Designing a minibinder for peptidyl-tRNA hydrolase

The target is peptidyl-tRNA hydrolase from Staphylothermus marinus, an enzyme that frees tRNA from attached peptides. The site is a mostly helical surface, and the binder has 72 residues.

Target sequence: MLRNTEYKQVIIVRTDIKMSKGKLAVQVAHAAVSAAFEAYKKKREWFLEWWATGQKKIVVKGGSERDLLKYAEMAKKKDLPVAIIRDAGLTELPPNTLTAVGIGPGPSRKIDEITGDLKLL

Starting binder sequence: NNNLSPEEDEEQDKIDMAVLERAMAIVAAGHQKGEDKDAVRARVRKLVKENGADEELVMFMADMMMAIIAGQ

Predicted starting complex, target first:
Amino acid sequence: MLRNTEYKQVIIVRTDIKMSKGKLAVQVAHAAVSAAFEAYKKKREWFLEWWATGQKKIVVKGGSERDLLKYAEMAKKKDLPVAIIRDAGLTELPPNTLTAVGIGPGPSRKIDEITGDLKLL
Amino acid sequence: NNNLSPEEDEEQDKIDMAVLERAMAIVAAGHQKGEDKDAVRARVRKLVKENGADEELVMFMADMMMAIIAGQ
């Protein structure tokens, strides 16, 4: 029996700081694009399958900077596409504030090992 | 781009990533200021050409960013 692989991207957002909805949307988009770029360069087949099947994206609550860096490191060890987003242009936050981590696109089961228990934003 | 050595591929990856980061800053600023999307795209394309980045790749990613922002 052949097994079907579902592909997705998960964006983990910083939740211990305040961002307006518009600024948060930009940080999510930045994370999604940067991680997708990494996949296009290093995991081309995952990127293409994800693109062809609807570009599923899930945004989850991540907690602190330390929590987000932990998730990013876990993703790197699993050889998943990863992007860490630090925003220097937010006027409401200090320069170089970590705001989001993008993981994938990649196999959903592999990503779930890292983020499966995090709550949806 | 096609017949690049491993060293040239790594250098091109660095160029593409640096330009993409700058392109995303242009997209974010344009969104914040309510700029016309075609004008924003033109500025990104100019940046890409001036810096030797992969135009097809960077414009694709910039368009994806604009689409995600608009869906929010």
């Amino acid at each position: 029996m052949l097994r079907n692989t579902e592909y997705k991207q998960v964006i983990i957002v910083r939740t211990d700081i305040k961002m307006s909805k518009g600024k948060l949307a930009v940080q999510v988009a930045h994370a999604a694009v940067s991680a997708a770029f990494e996949a296009y360069k290093k995991k081309r087949e995952w990127f293409l399958e994800w693109w062809a099947t609807g570009q599923k994206k899930i945004v989850v609550k991540g907690g602190s900077e330390r929590d987000l860096l932990k998730y990013a490191e876990m993703a790197k060890k699993k050889d998943l596409p990863v992007a860490i987003i630090r925003d220097a242009g937010l006027t409401e936050l200090p320069p170089n504030t970590l705001t989001a981590v993008g993981i994938g696109p990649g196999p959903s089961r592999k990503i779930d090992e890292i983020t499966g228990d995090l709550k949806l934003l | 781009n096609n017949n690049l050595s491993p060293e040239e591929d790594e250098e091109q990856d660095k160029i593409d990533m640096a330009v993409l980061e700058r392109a995303m800053a242009i997209v974010a600023a344009g969104h914040q200021k309510g700029e016309d999307k075609d004008a924003v795209r033109a500025r990104v394309r100019k940046l890409v050409k001036e810096n030797g980045a992969d135009e097809e790749l960077v414009m694709f990613m910039a368009d994806m960013m604009m689409a995600i922002i608009a869906g929010q």

All structures and binding effects here are computed, not measured. Each round makes substitutions in the parent sequence, meaning the best binder so far.

1. Problem: Summarise the predicted binding consequence of the D13Q, F60I, I69W variant. Solution: Reduced binding. Helix 1 loses a charge, while helix 3 loses one aromatic side chain and gains another. Neither the start nor the variant can be placed reliably on the target, so contacts offer no explanation.

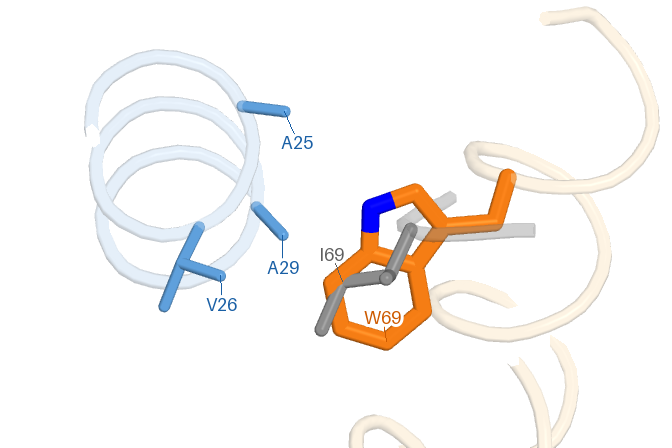
I69W is shown near target Ala25, Val26 and Ala29, with the old side chain gray, the new one orange and target residues blue. Dashes in these pictures mark polar contacts in a single prediction; the text follows the consensus of the predictions, so the two can differ.

2. Problem: Would the I69W variant bind less well than the parent sequence? Solution: Yes, less well, as modelled. The bulky indole is unfavorable even alone, though the reason is unclear without a dependable structure.

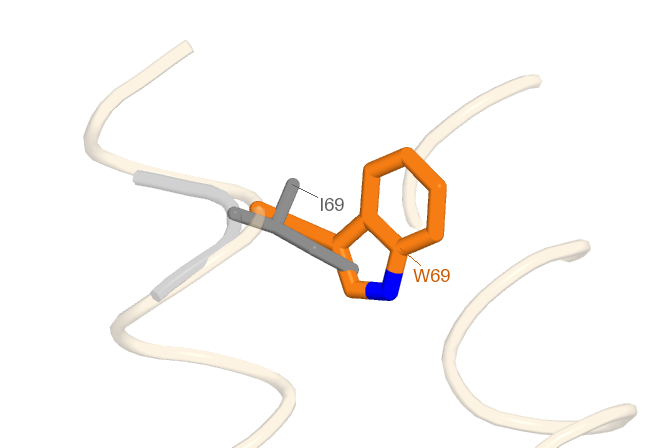
I69W is shown with the old binder overlaid on the new pose and no target residue close enough to draw.

3. Problem: Could M61L weaken the interaction with the target? Solution: Unlikely; it is predicted to strengthen it greatly. The binder now takes a well-defined position, with Leu61 on helix 3 against target Val33 and Phe37. Branched and less flexible than methionine, leucine may fit this hydrophobic patch more snugly. This variant becomes the parent sequence.

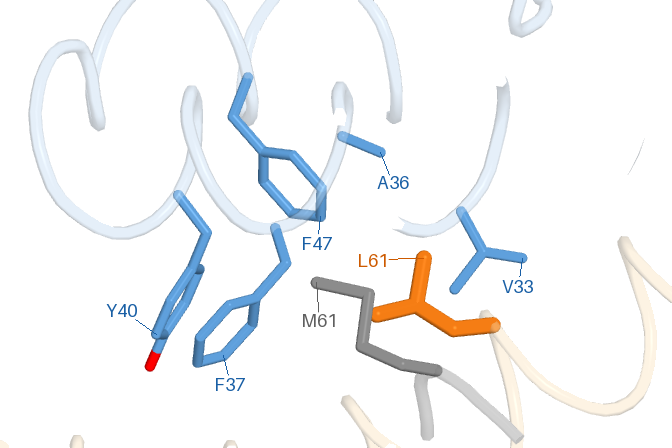
M61L is shown with target Val33, Ala36, Phe37, Tyr40 and Phe47.

4. Problem: Determine whether binding rises after L57F and I69L. Solution: No, predicted binding falls sharply. In the parent sequence, Leu57 meets target Phe37, Tyr40 and Phe47, while Ile69 meets target Val26 and Ala29. The variant has no reliable placement. An added ring might crowd the aromatic cluster, but neither substitution is isolated here.

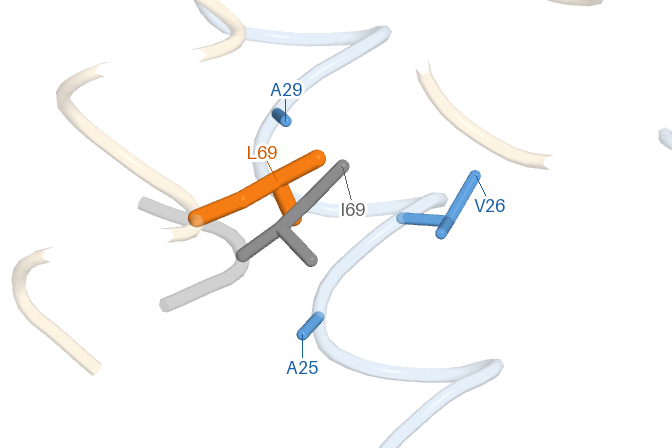
I69L is shown beside target Ala25, Val26 and Ala29.

5. Problem: Would L57F, I68L and I69L leave binding any different from that of the parent sequence? Solution: Yes, it is expected to be far weaker. Binder Ile68 originally touches target Val28, Ala29 and Lys57. Leucine there fails to rescue the other two substitutions, and the complex is again uncertain.

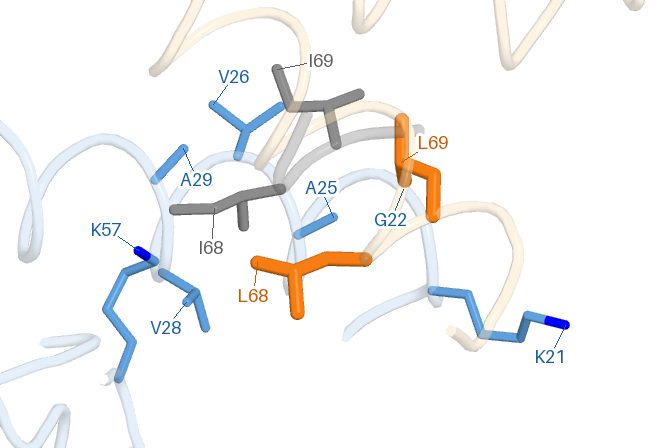
I68L and I69L are shown with target residues including Val26, Val28, Ala29 and Lys57.

6. Problem: Summarise the predicted binding consequence of D16V. Solution: Essentially unaltered binding. Aspartate and valine at this helix 1 position both rest against target Phe37. Binder Asp9 and Asp13 gain salt bridges to target Arg44, while binder Leu61 loses target Phe37. These shifts may offset each other, and the parent sequence stays.

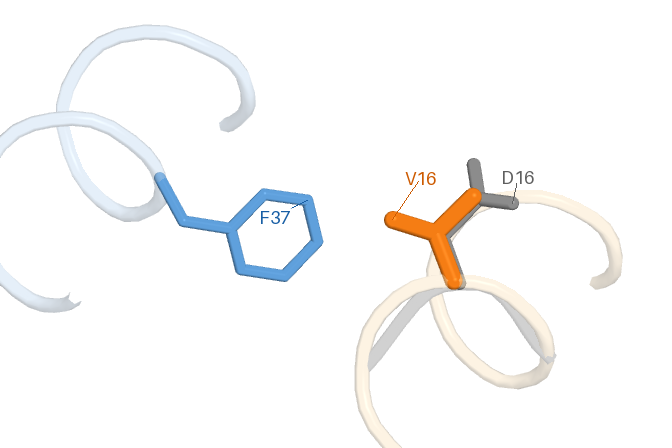
D16V is shown beside target Phe37.

7. Problem: Would the E56W variant bind less well than the parent sequence? Solution: No, it is predicted to bind far better. Glu56 on binder helix 3 touches only target Trp51, whereas tryptophan also reaches target Phe47, which binder Leu57 gives up. A broad ring plausibly suits this aromatic surface better than a carboxylate. E56W is carried forward.

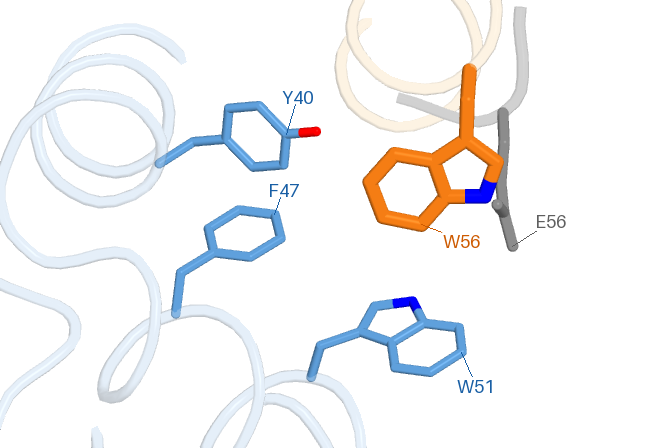
E56W is shown with target Tyr40, Phe47 and Trp51.

8. Problem: Could F60M weaken the interaction? Solution: Unlikely; it is expected to stay similar. On binder helix 3, Phe60 meets target Phe47, Trp50, Trp51 and Gln55, of which methionine keeps Phe47 and Trp51. Binder Trp56 loses both those rings, while binder Met64 gains target Trp51. A flexible hydrophobic chain seems adequate here, but the parent sequence stays.

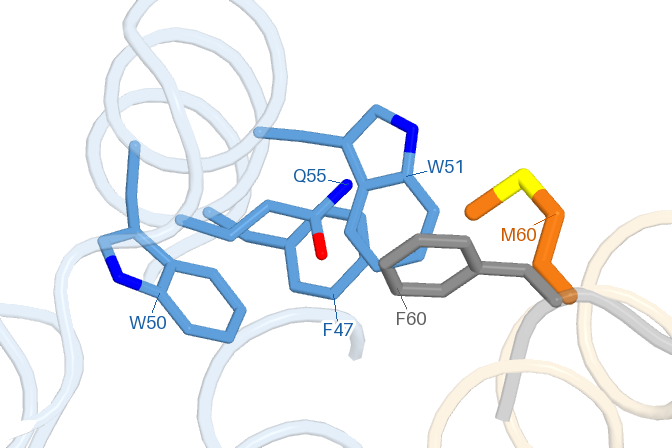
F60M is shown with target Phe47, Trp50, Trp51 and Gln55.

9. Problem: Determine whether binding rises after I68M. Solution: No, it is predicted to fall. Methionine retains isoleucine's contacts with target Ala29 and Lys57 and adds target Val28 and Ala32. The extra reach brings no benefit, perhaps because a flexible chain costs more to hold still.

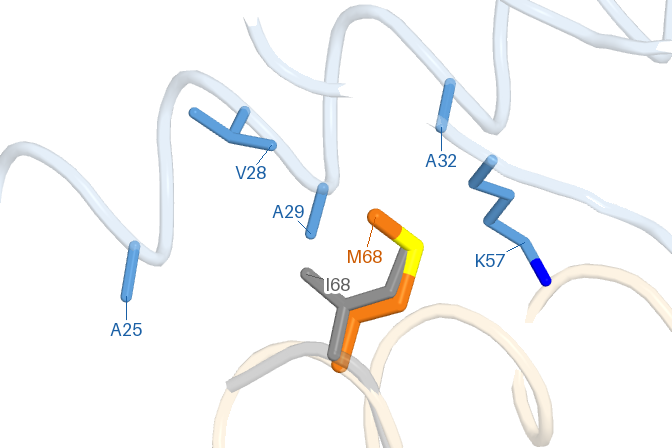
I68M is shown with target Ala25, Val28, Ala29, Ala32 and Lys57.

10. Problem: Would D16F make the binder bind any differently from the parent sequence? Solution: Yes, far more weakly, by prediction. Binder Asp16 lies against target Phe37, and with phenylalanine the binder has no dependable position. Since valine is tolerated in round 6, bulk is a likelier cause than lost charge.

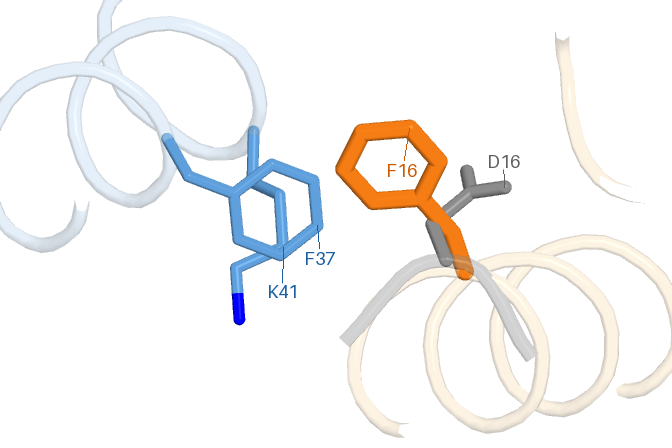
D16F is shown near target Phe37 and Lys41.

11. Problem: Summarise the predicted binding consequence of I69L alone. Solution: Reduced binding. Near the end of helix 3, leucine keeps isoleucine's contacts with target Val26 and Ala29 and adds target Ala25. These contacts do not explain the decline.

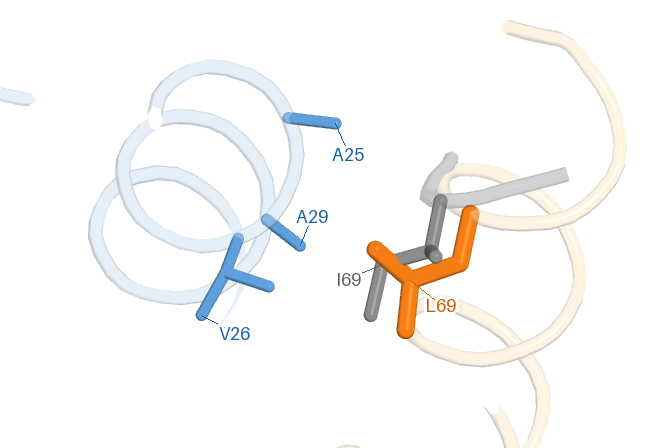
I69L is shown with target Ala25, Val26 and Ala29.

12. Problem: Would the D9Q, F60M variant bind less well than the parent sequence? Solution: No, about as well, as modelled. Position 9 on binder helix 1 makes no lasting contact with either side chain. Binder Met60 again keeps target Phe47 and Trp51 while releasing Trp50 and Gln55. The parent sequence is unchanged.

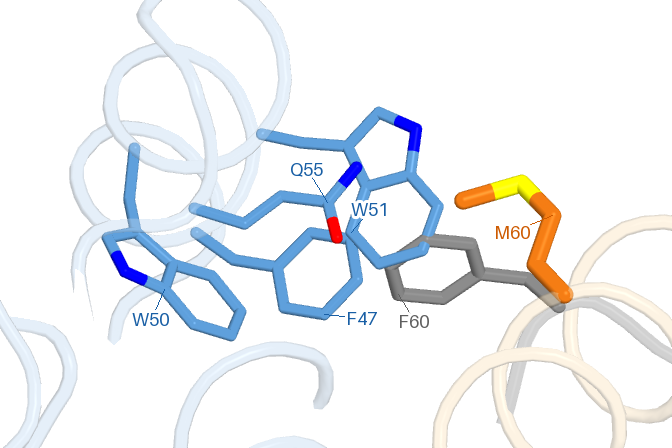
F60M is shown among target Phe47, Trp50, Trp51 and Gln55.

13. Problem: Could M24N weaken the interaction? Solution: Yes, it is predicted to weaken it greatly. Met24 on binder helix 1 sits against target His30 and Val33, which asparagine only grazes, and binder Asp13 loses target Lys41. The short polar amide probably cannot replace methionine's nonpolar reach.

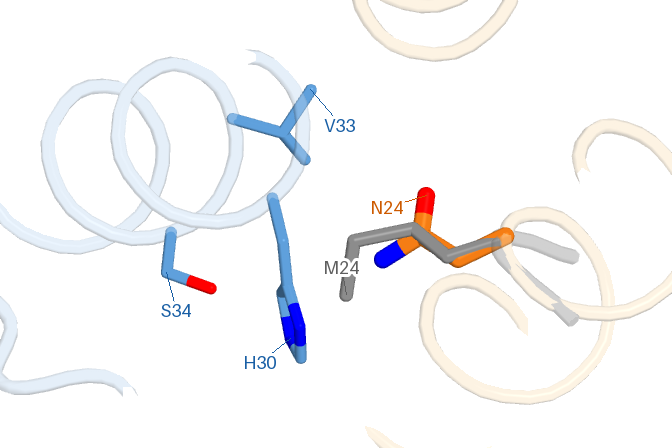
M24N is shown with target His30, Val33 and Ser34.

14. Problem: Determine whether binding rises after D9Q, M17K and F60M. Solution: Yes, predicted binding rises slightly. Lys17 on binder helix 1 preserves methionine's contact with target Phe37 and adds a salt bridge to target Glu38. Binder Glu21 gains a hydrogen bond to target His30, while binder Trp56 leaves target Phe47 and Trp51. Only M17K separates this variant from round 12, suggesting that lysine supplies the gain. All three substitutions are carried forward.

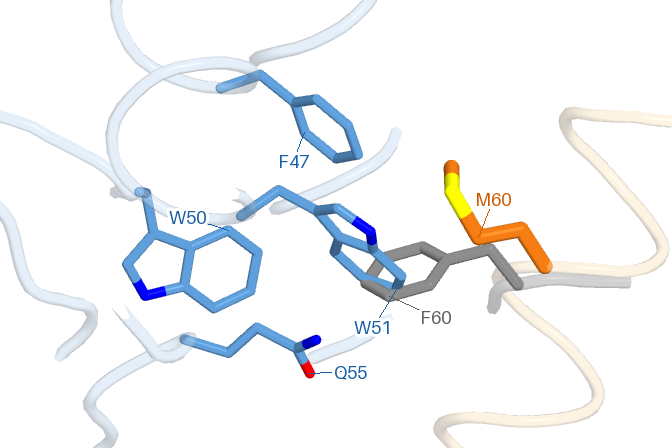
F60M is shown beside target Phe47, Trp50, Trp51 and Gln55.

15. Problem: Would W56E make the binder bind any differently from the parent sequence? Solution: No, essentially no differently, as computed. Binder Trp56 now touches only target Tyr40, and glutamate makes no lasting contact. Binder Leu61 and Met64 pick up target Phe47 and Trp51, respectively, which may make the indole dispensable. The parent sequence keeps Trp56.

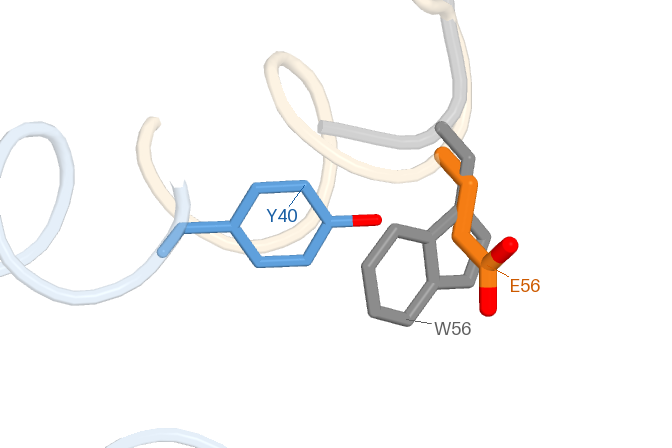
W56E is shown near target Tyr40.

16. Problem: Summarise the predicted binding consequence of N1S, M64E and M66F. Solution: Reduced binding. Binder positions 1 and 66 have no persistent target contact before or after. On helix 3, replacing Met64 with glutamate creates a salt bridge to target Lys57 but sacrifices target Ala32 and Trp50. Charge in a largely nonpolar spot is a plausible cause, though M64E is not tested alone.

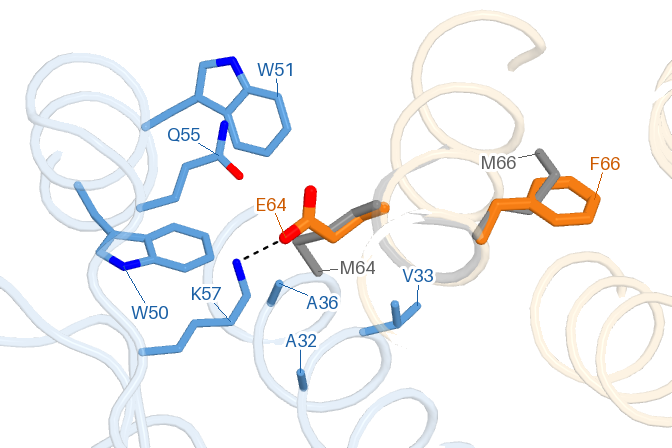
M64E and M66F are shown with target residues including Ala32, Val33, Trp50 and Lys57.

17. Problem: Would the D16Y, L61N, Q72W variant bind less well than the parent sequence? Solution: Yes, far less well, by prediction. In the parent sequence, Asp16 touches target Phe37 and pairs with target Lys41, Leu61 covers target Val33 and Phe37, and terminal Gln72 has no stable partner. The variant cannot be placed reliably. Bulk at 16 and polarity at 61 are both suspects, but their effects cannot be separated.

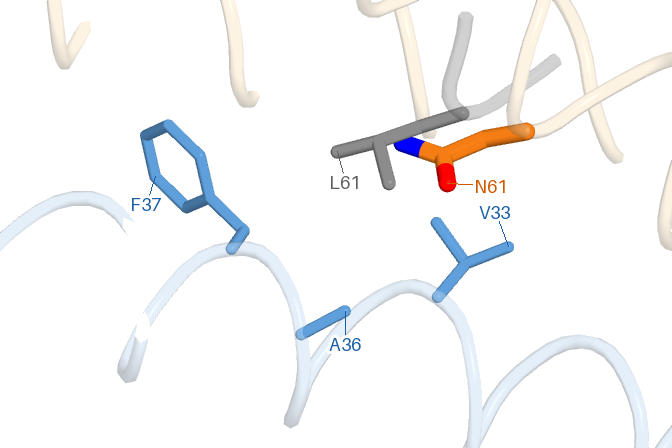
L61N is shown with target Val33, Ala36 and Phe37.

18. Problem: Could W56E with I69L weaken the interaction? Solution: Unlikely; the pair is predicted to strengthen it slightly. Binder Ile69 touches only target Val26, whereas leucine also reaches Ala25 and Ala29. Binder position 56 releases target Tyr40, while binder Leu61, Met64 and Met65 gain target Phe47, Trp51 and Val33, respectively. W56E alone is neutral and I69L is unfavorable in an earlier parent sequence, so the benefit appears to depend on context. Both substitutions are carried forward.

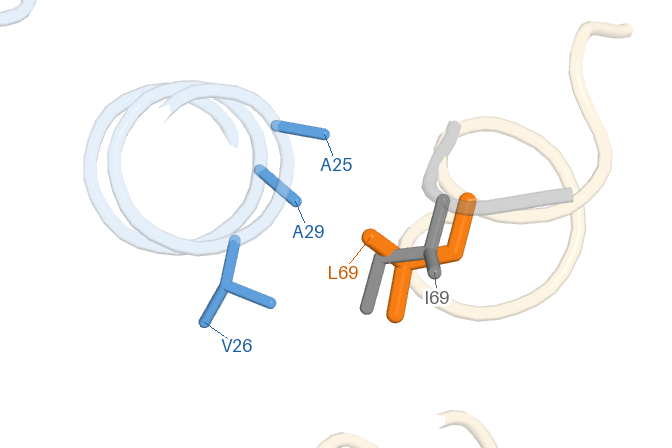
I69L is shown near target Ala25, Val26 and Ala29.

19. Problem: Determine whether binding rises after R22E. Solution: No, predicted binding stays flat. Neither side chain at this helix 1 position holds a target contact, which probably explains why reversing the charge matters little. The parent sequence stays.

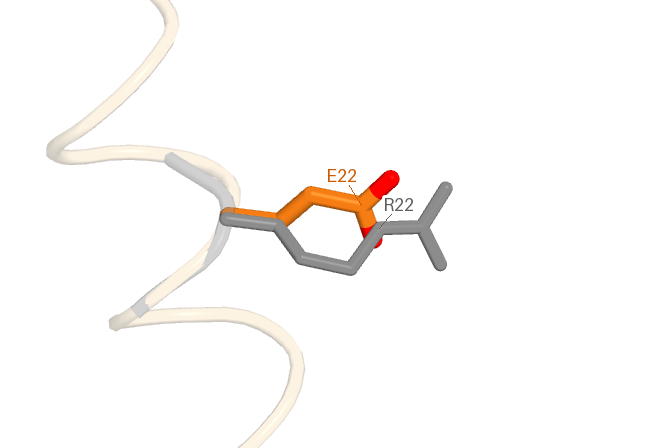
R22E is shown with no target residue close enough to draw.

The best design is the round 18 variant, which is predicted to bind far better than the start and differs from it by D9Q, M17K, F60M, M61L and I69L.

Final binder sequence: NNNLSPEEQEEQDKIDKAVLERAMAIVAAGHQKGEDKDAVRARVRKLVKENGADEELVMMLADMMMAILAGQ

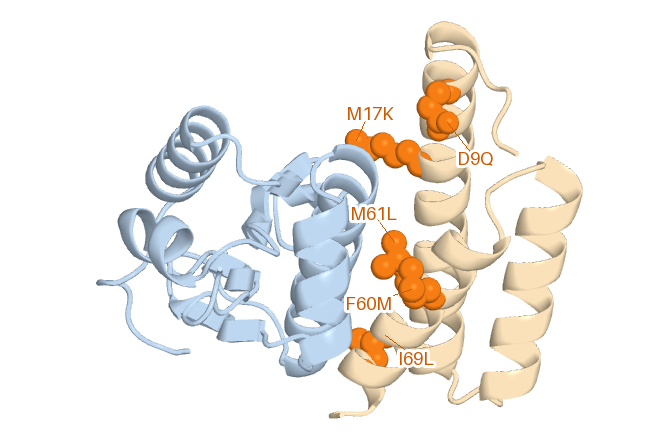
The final complex is shown with the target pale blue, the binder pale orange and side chains that differ from the start as orange spheres.

For this target, the predictions favor a hydrophobic face on binder helix 3, centred on Leu61 against target Val33, Phe37 and Phe47. Leucine at 57, methionine or phenylalanine at 60 and methionine at 64 cover the target's aromatic cluster, while binder Met65, Ile68 and Leu69 gather around target Ala29. The value of tryptophan at 56, and of leucine over isoleucine at 69, depends on the surrounding sequence.

On binder helix 1, they favor nonpolar Leu20 and Met24 against target Val33, flanked by complementary polar groups: Asp13 and Asp16 for target Lys41, Lys17 for target Glu38, and Glu21 for target His30. They disfavor large rings at binder positions 16 and 69, a short polar residue at 24 and methionine at 61 or 68. Phenylalanine at 57, asparagine at 61 and glutamate at 64 also look risky, although they are tested only alongside other substitutions.